# Heavy-chain and light-chain replacements in an antibody Fv against arsenate reductase

The target is arsenate reductase from Planctomycetia, possibly a single domain of it: MAKKIDWMYQRKSCVTCQRARDYLEAVESPIKESVDAVKIRYSTAEALALLEGMNQMIASKGKNIVKFDLKKDRPDDETLLAHLMGPTGNLRAPTAKVGKTLLVGFSEETYKDVVG

The starting Fv, numbered sequentially along each chain: VH: QVQLVQSGAEVKKPGASVKVSCKGSGYTFTDDNLHWVRQAPGQRLEWIGEILTLLNSAKYNQKFKGRVTLTVDISASTAYMELSSLRSEDTAVYYCARNDLESGLDIWGQGTLVTVSS VL: DVVMTQSPLSLPVTPGEPASISCRSSQSLDDDDDDIVLNWYLQKPGQSPQLLIYGVSNRFSGVPDRFSGSGSGTDFTLKISRVEAEDVGVYYCMQLGADSSTFGQGTKVEIK

The two are predicted to dock like this:
């Protein structure tokens, strides 16, 4: 049974967000809370705050997947922000919380591993 | 109103350094990063780098790495670009621009002419 | 490094007629998980650059609807449906990247 998405930051017009939504629909994973990236932007300080309480962050960009253990081997903020933020300095979309894992971007492989 | 005001024109000799300031107002300074861009006479716009205002941390065009330093004074809402070992080809108008979270470089400073001549 | 190549570099136009400016990137801008940050700027004579179009196709506040942007992948276009005298200047495309950003060479639009 697929895990629920606790919180998701997304945009209707975002192609990568649509890929994530299509995946979640196919595996019947409900989204408990969704934030519209058109209406709300997350600056650097706000994006870093999303990591509070998280055990790991997994960032996907194209074929690149990078995993950070936030409890045992947390990198500096500059490194985390390099994977959290888009070119305008706003939080990347899609970004999702699944339990204690923050998923940044979309990869079918990552969503399969974390969500089911 | 969002505004970026830059320091005045500079005349420098080759080998010297120049430090250009850019003061932001009308927005929360640490919410948005700043970019620096230059334009030599009759030439295209050329990206110099970006300063992450919250962290005082910069990324540079490789062409300028080693000669340019970007910094901020958060309490003064002011960014600085320092360019060292000046050459005549560094003669240009230097701009700062705010990187809005949605639209990118939306507000630009008025430009600072730096003239390098012997 | 992403190289942005504009064509034409010089575009003499008659007022009231359409204009089209091409911008090509050396690598696809669609490969990222983020939205494409491909912007268009106008630099009027003696002025700082001003934002016209952001994110490929979004008009910035106050920009007339005669300006439109389109494209994907490596190919992007700025169109002016009816050129006016105040539209003269140099147009730049810019890609805003995570590690570096680059401008095209510029397209000088002038009245012939």
């Amino acid at each position: 049974m697929a895990k629920k998405i606790d919180w998701m930051y997304q945009r209707k017009s975002c192609v990568t967000c649509q890929r994530a939504r299509d995946y979640l629909e196919a595996v019947e994973s409900p989204i408990k809370e969704s934030v519209d990236a058109v209406k709300i932007r997350y600056s650097t300080a706000e994006a870093l705050a999303l990591l509070e309480g998280m055990n790991q962050m997994i960032a996907s960009k194209g074929k690149n997947i990078v995993k950070f253990d936030l409890k045992k081997d947390r990198p500096d903020d500059e490194t985390l922000l390099a994977h959290l933020m888009g070119p305008t300095g706003n939080l990347r979309a899609p970004t999702a919380k699944v339990g204690k894992t923050l998923l940044v971007g979309f990869s079918e492989e990552t969503y399969k591993d974390v969500v089911g | 109103q969002v505004q970026l005001v830059q320091s005045g024109a500079e005349v420098k000799k080759p080998g010297a350094s120049v430090k250009v300031s850019c003061k932001g107002s009308g927005y929360t300074f640490t919410d948005d990063n700043l970019h620096w861009v230059r334009q030599a006479p009759g030439q295209r716009l050329e990206w110099i780098g970006e300063i992450l205002t919250l962290l005082n941390s910069a990324k540079y065009n490789q062409k300028f790495k080693g000669r340019v330093t970007l910094t901020v004074d958060i309490s003064a809402s002011t960014a600085y670009m320092e360019l060292s070992s000046l050459r005549s080809e560094d003669t240009a108008v230097y701009y700062c621009a705010r990187n809005d979270l949605e639209s990118g470089l939306d507000i630009w400073g008025q430009g600072t002419l730096v003239t390098v001549s012997s | 490094d992403v190289v942005m190549t504009q064509s034409p570099l010089s575009l003499p136009v008659t007022p009231g007629e359409p204009a089209s400016i091409s911008c090509r990137s050396s690598q696809s801008l669609d490969d990222d998980d983020d939205d494409i940050v491909l912007n268009w700027y106008l630099q009027k004579p003696g002025q700082s650059p001003q934002l016209l179009i952001y994110g490929v196709s979004n008009r910035f506040s106050g920009v007339p609807d005669r300006f439109s942007g389109s494209g994907s992948g490596t190919d992007f276009t700025l169109k002016i449906s009816r050129v006016e005298a105040e539209d003269v200047g140099v147009y730049y495309c810019m890609q805003l990247g995570a590690d570096s950003s680059t401008f095209g060479q510029g397209t000088k639009v002038e009245i012939k």

The structures here are modeled rather than measured, so read every effect on binding as a prediction.

## Heavy-chain S57K and light-chain A98T

Heavy-chain S57 lies in CDR-H2 and light-chain A98 in CDR-L3. Their contacts are unknown, since the starting Fv cannot be placed reliably on the target. With both replaced, the predicted grip tightens greatly, and this candidate becomes the running best.

Heavy-chain K57 rests against target E78, and light-chain T98 against target P87. Charge complementarity and fuller packing may both help, but their effects cannot be separated.

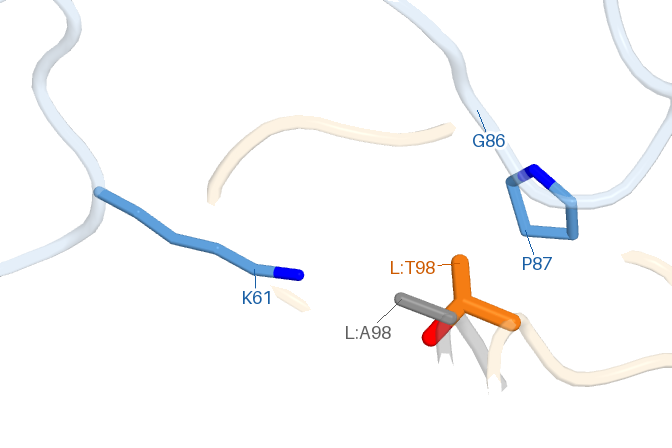
Light-chain A98T near target K61, G86 and P87, with the old side chain gray, the new one orange and target residues blue. These views use one predicted model apiece and draw its polar contacts as dashes; the text counts only contacts that most of the models share.

## Light-chain D32H

In CDR-L1, light-chain D32 only grazes target K61 and G62. Histidine here seems inconsequential for predicted binding, so the running best stands. It finds no lasting contact, suggesting that neither side chain contributes much.

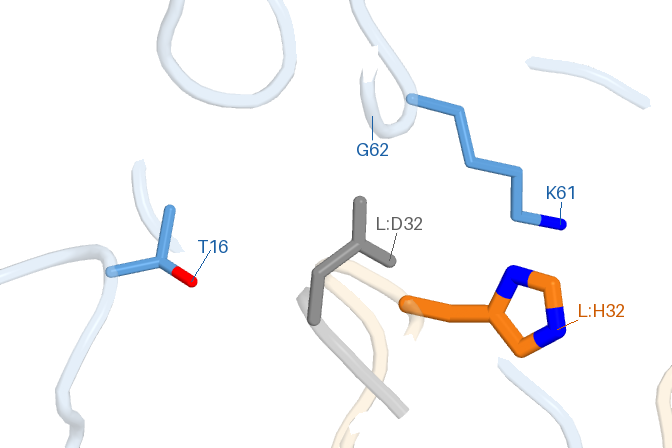
Light-chain D32H with target T16, K61 and G62.

## Heavy-chain L52I

Heavy-chain L52, in CDR-H2, lies against target T44. When isoleucine is introduced, the modeled complex is tighter, and the replacement is carried forward.

Isoleucine actually touches target T44 less, so the contacts don't explain the gain. Its branching near the backbone may suit the loop's shape.

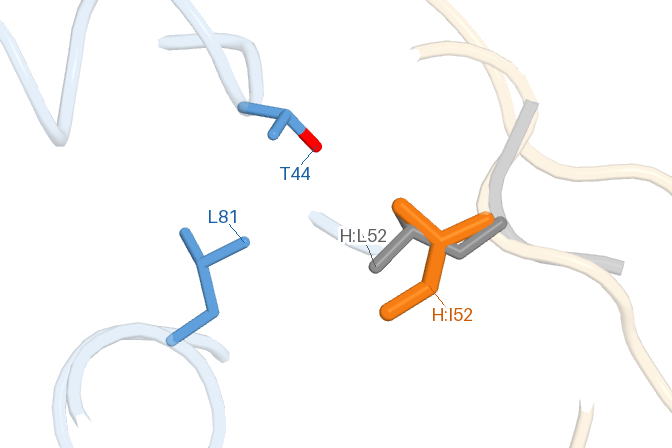
Heavy-chain L52I with target T44 and L81.

## Heavy-chain N33D/L54F

Heavy-chain N33 (CDR-H1) brushes target T44, while heavy-chain L54 (CDR-H2) sits against the target's helical T44 and A45. The predicted affinity with N33D/L54F trails that of the running best, and the pair is dropped.

The phenylalanine keeps leucine's partners, and the aspartate lightly touches target T44 and G89. Either extra bulk or an unpaired charge could be responsible.

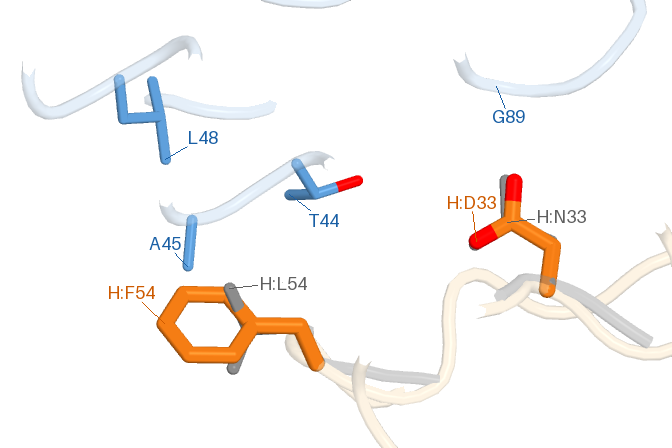
Heavy-chain N33D/L54F with target T44, A45, L48 and G89.

## Heavy-chain N99F/L101F

Both positions belong to CDR-H3. Heavy-chain N99 hydrogen-bonds to the backbone of target P87 and leans on T88. Heavy-chain L101 nestles among target R41, S43, G89 and N90, with its backbone hydrogen-bonded to T88. Versus the running best, this candidate is predicted to bind far worse.

No reliable bound arrangement emerges. Two aromatic rings may be more than these target loops can accommodate.

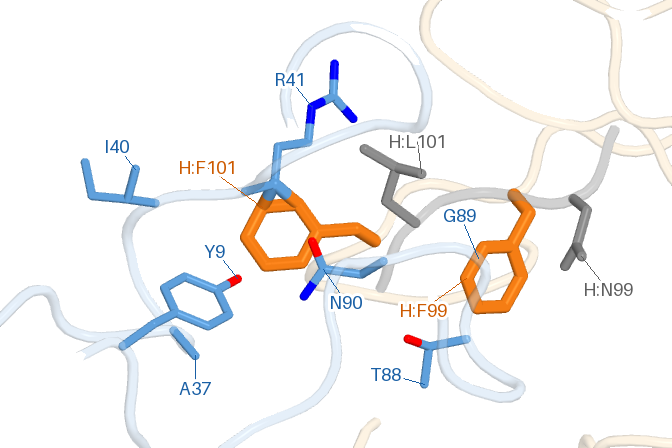
Heavy-chain N99F/L101F with target residues including R41, T88, G89 and N90.

## Heavy-chain N33S and light-chain D34Q

Heavy-chain N33 has only its glancing contact with target T44, and light-chain D34 (CDR-L1) skims target R11, P87 and R92. With both replaced, computed affinity falls sharply relative to the running best.

The serine has no steady partner, while the glutamine adds faint contacts with target G86 and A93. Nearby, light-chain D31 gains a salt bridge to target K61, and light-chain D32 and D33 make new contacts with target T16. These gains don't explain the loss, though removing a negative charge near two arginines might.

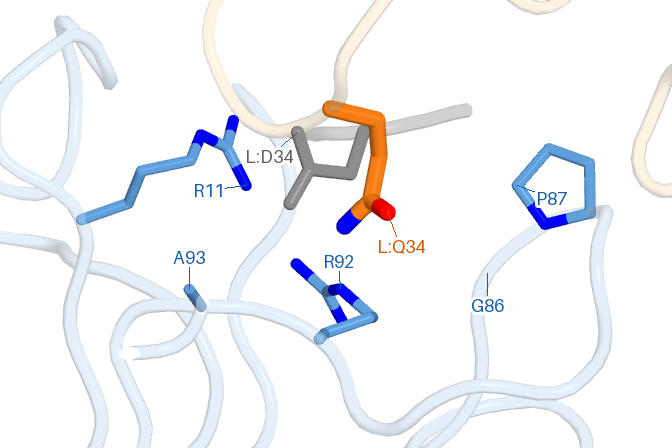
Light-chain D34Q with target R11, G86, P87, R92 and A93.

## Heavy-chain N33S/L101Y

This candidate alters heavy-chain N33, beside target T44, and heavy-chain L101, between the target loops bearing R41 and N90. Its predicted grip is thereby greatly loosened.

The Fv no longer has a dependable placement. Tyrosine may fit poorly in leucine's space, but N33S also appears in the preceding candidate and could share the blame.

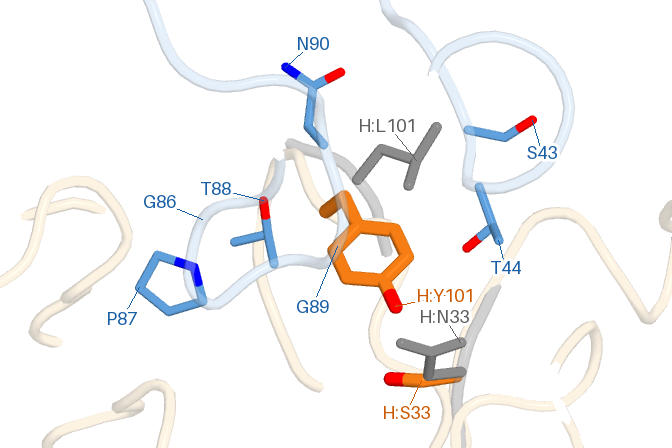
Heavy-chain N33S/L101Y, overlaid on the earlier design's pose, with target residues including S43, T44, T88 and N90.

## Heavy-chain K57Y/N99L

Heavy-chain K57 contacts target E78, and heavy-chain N99 bonds to the backbone of target P87. In the running best, K57Y/N99L seems strongly unfavorable to modeled binding.

The complex is too uncertain to assign contacts. Tyrosine removes a positive charge beside a glutamate, and leucine lacks asparagine's hydrogen-bonding amide, so either could hurt.

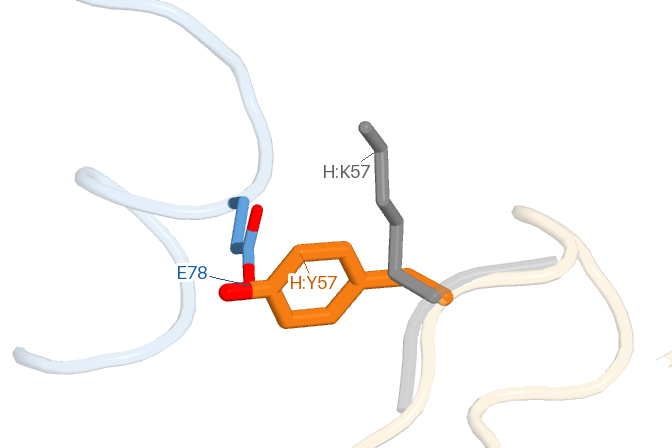
Heavy-chain K57Y, overlaid on the earlier design's pose, with target E78.

## Heavy-chain L101A

Here heavy-chain L101, which touches target R41, S43, G89 and N90, is replaced alone. When alanine is introduced, the predicted complex is much weaker.

No trustworthy binding mode remains. Alanine can still offer a backbone hydrogen bond, so the likely cost is the lost side-chain packing across two target loops.

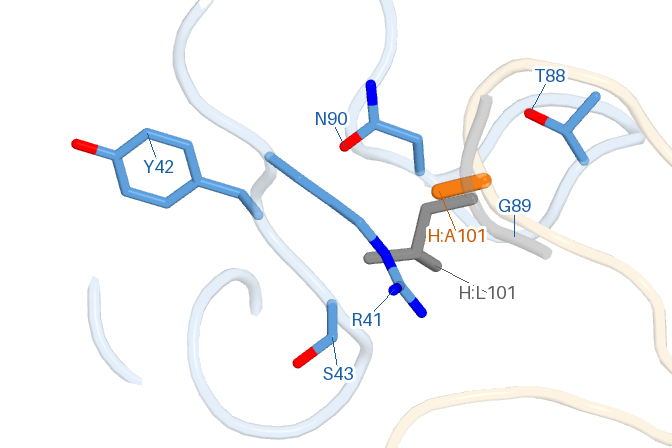
Heavy-chain L101A with target R41, Y42, S43, T88, G89 and N90.

## Heavy-chain N99F

Heavy-chain N99, the partner of target P87 and T88, now changes by itself. The affinity expected with phenylalanine falls far short of the running best's.

The Fv's position becomes uncertain, even with heavy-chain L101 intact. The ring cannot make the amide's hydrogen bond and probably crowds the target backbone.

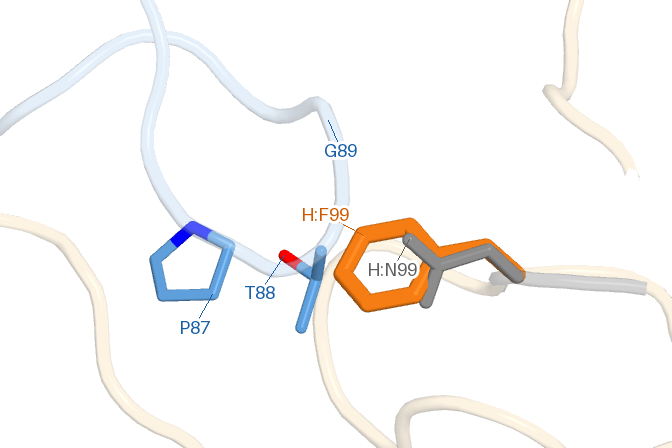
Heavy-chain N99F, overlaid on the earlier design's pose, with target P87, T88 and G89.

## Light-chain L96R

Light-chain L96, in CDR-L3, presses against target P87 and T88. Versus the running best, L96R is predicted to bind far worse.

Arginine keeps contact with target P87 and hydrogen-bonds to its backbone, while light-chain D33 gains a salt bridge to target K61. However, heavy-chain N99 trades its bond to target P87 and its packing against T88 for a bond to the T88 backbone. Heavy-chain L101 also loses its bond to target T88. The arginine apparently disturbs CDR-H3 more than its new contacts repay.

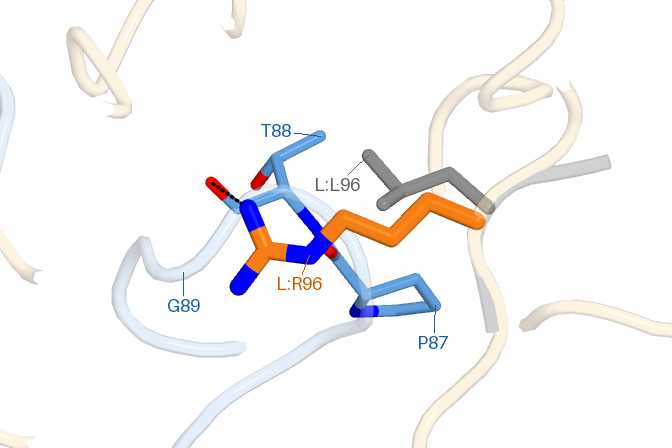
Light-chain L96R with target P87, T88 and G89.

## Heavy-chain K57S/L101A

Heavy-chain K57, next to target E78, returns to serine, and heavy-chain L101, spanning target R41 and N90, is shortened. Computed affinity drops steeply relative to the running best.

No convincing complex forms in the model. Since L101A does that alone, this candidate says little about the lysine.

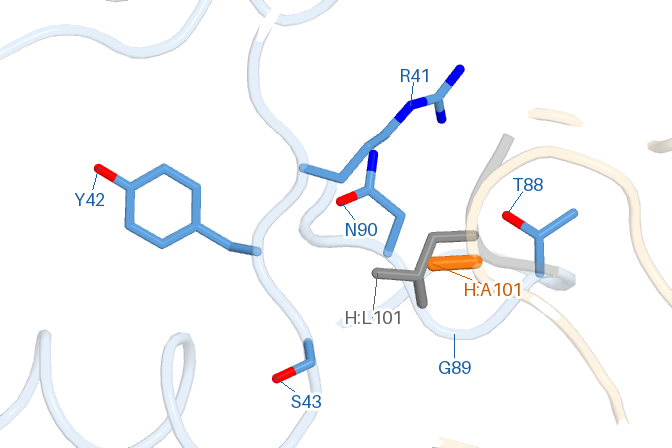
Heavy-chain L101A beside target R41 to S43 and T88 to N90.

## Heavy-chain L101W and light-chain T98E

In the running best, heavy-chain L101 bridges the target loops carrying R41 and N90, and light-chain T98 covers target G86 and P87. Replacing both loosens the predicted grip severely.

Tryptophan retains target R41, N90 and the backbone bond to T88, but loses S43 and G89. The glutamate leaves target G86 and P87 for a salt bridge with K61. Target R41 also switches from heavy-chain E102 to heavy-chain D31 and D32. The new polar contacts probably fail to offset the lost packing, though neither replacement is isolated.

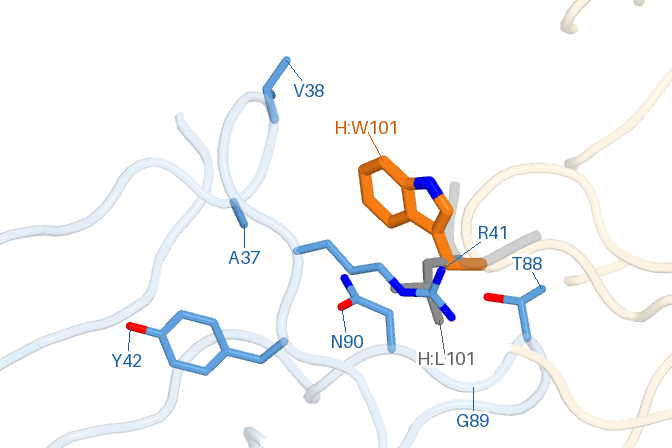
Heavy-chain L101W with target residues including R41, Y42, T88 and N90.

## Light-chain G97A/T98S

Light-chain G97 just reaches target P87, while light-chain T98 lies against target G86 and P87. G97A/T98S appears to make little difference to predicted binding and is not carried forward.

Alanine still grazes target P87, and serine lightly touches target M85, G86 and P87. This part of CDR-L3 seems to tolerate exchanges among small residues.

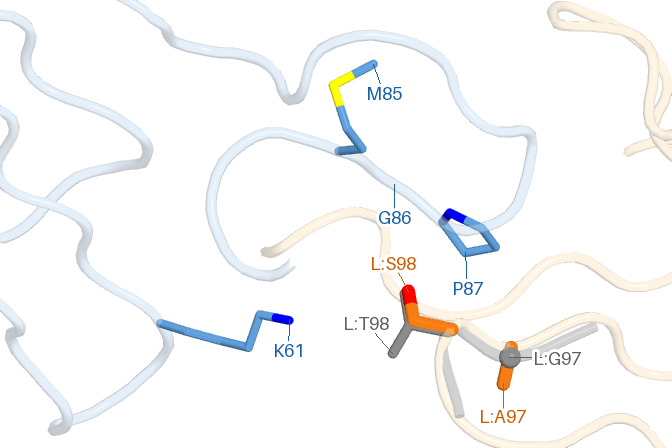
Light-chain G97A/T98S with target K61, M85, G86 and P87.

## Heavy-chain D31S and light-chain V37I

Heavy-chain D31 (CDR-H1) brushes target S43, and light-chain V37 (CDR-L1) abuts target P87. When both replacements are introduced, the modeled complex is much weaker.

Its geometry is too doubtful to read. An extra methyl group might crowd the proline, or the lost negative charge might matter more than its faint contact implies.

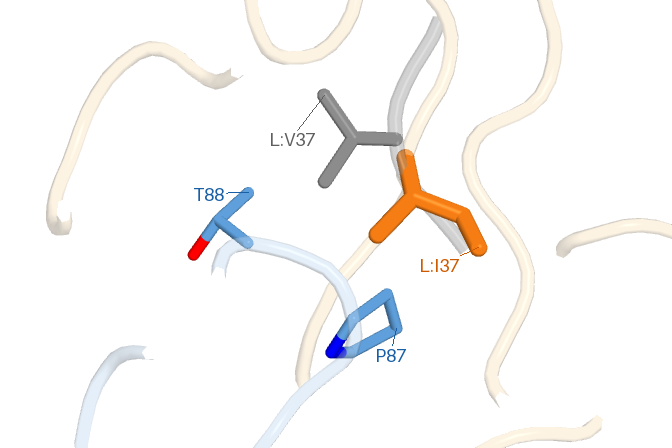
Light-chain V37I with target P87 and T88.

## Heavy-chain L55I and light-chain D32G

Heavy-chain L55 (CDR-H2) rests on the target helix at D77, E78 and L81. In the current running best, light-chain D32 hydrogen-bonds through its backbone to target T16. This candidate's predicted affinity exceeds that of the running best, and both replacements are kept.

The partners are unchanged, so contacts don't explain the improvement. Isoleucine may fit the helix better, or glycine may relax an aspartate-rich loop while preserving the backbone bond.

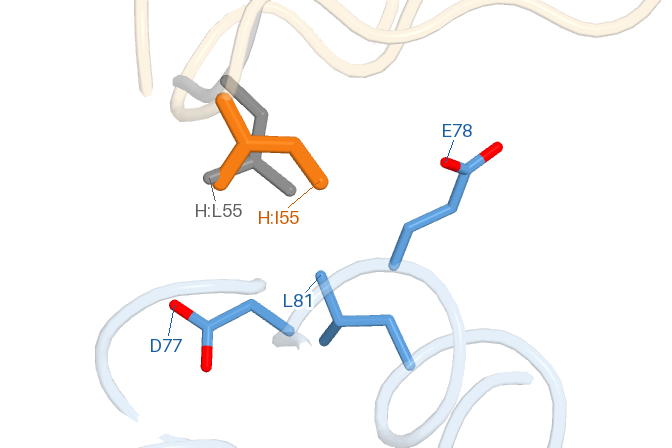
Heavy-chain L55I with target D77, E78 and L81.

## Heavy-chain L52I/L55I/S57K and light-chain D32G/A98T together

The overall best carries these five replacements. It has a confidently modeled interface and is predicted to bind far better than the start.

Its sequence: VH: QVQLVQSGAEVKKPGASVKVSCKGSGYTFTDDNLHWVRQAPGQRLEWIGEIITLINKAKYNQKFKGRVTLTVDISASTAYMELSSLRSEDTAVYYCARNDLESGLDIWGQGTLVTVSS VL: DVVMTQSPLSLPVTPGEPASISCRSSQSLDDGDDDIVLNWYLQKPGQSPQLLIYGVSNRFSGVPDRFSGSGSGTDFTLKISRVEAEDVGVYYCMQLGTDSSTFGQGTKVEIK

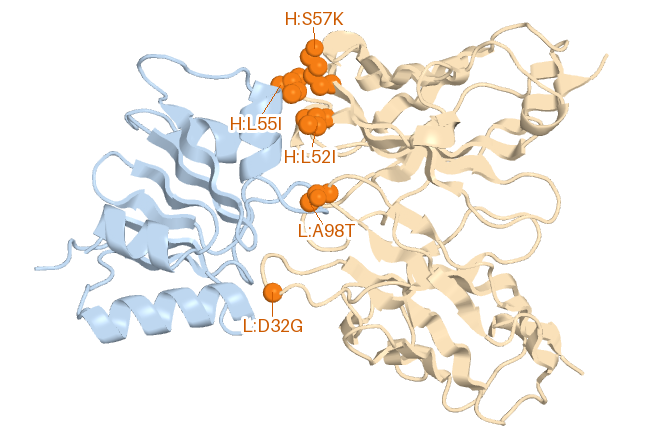
The whole final complex, with the target pale blue, the binder pale orange and side chains that differ from the start as orange spheres.

## What the predictions favor

The predictions favor a close fit around the target loop from G86 to N90. Single replacements give the firmest evidence, supporting a small hydrogen-bonding amide at heavy-chain N99 and medium aliphatic side chains at heavy-chain L101 and light-chain L96. Light-chain V37 and a small threonine or serine at light-chain 98 complete the packing around target P87.

Toward the target's helices, the favored CDR-H2 has aliphatic heavy-chain I52, L54 and I55, with heavy-chain K57 beside target E78. Of these, only I52 is tested alone.

Acidic residues meet the target's arginines: heavy-chain E102 pairs with R41, light-chain D33 with R92, and light-chain D35 with R11, although none is replaced to test its role. Light-chain 32 works through its backbone, so glycine suffices.

Avoid shrinking heavy-chain L101, putting a ring at heavy-chain N99, or placing arginine at light-chain L96. Be wary too of aromatics at heavy-chain 101 and of replacing heavy-chain N33, which fare poorly but are only tried in pairs. In these models, new salt bridges do not make up for disturbing the fit around the central loop.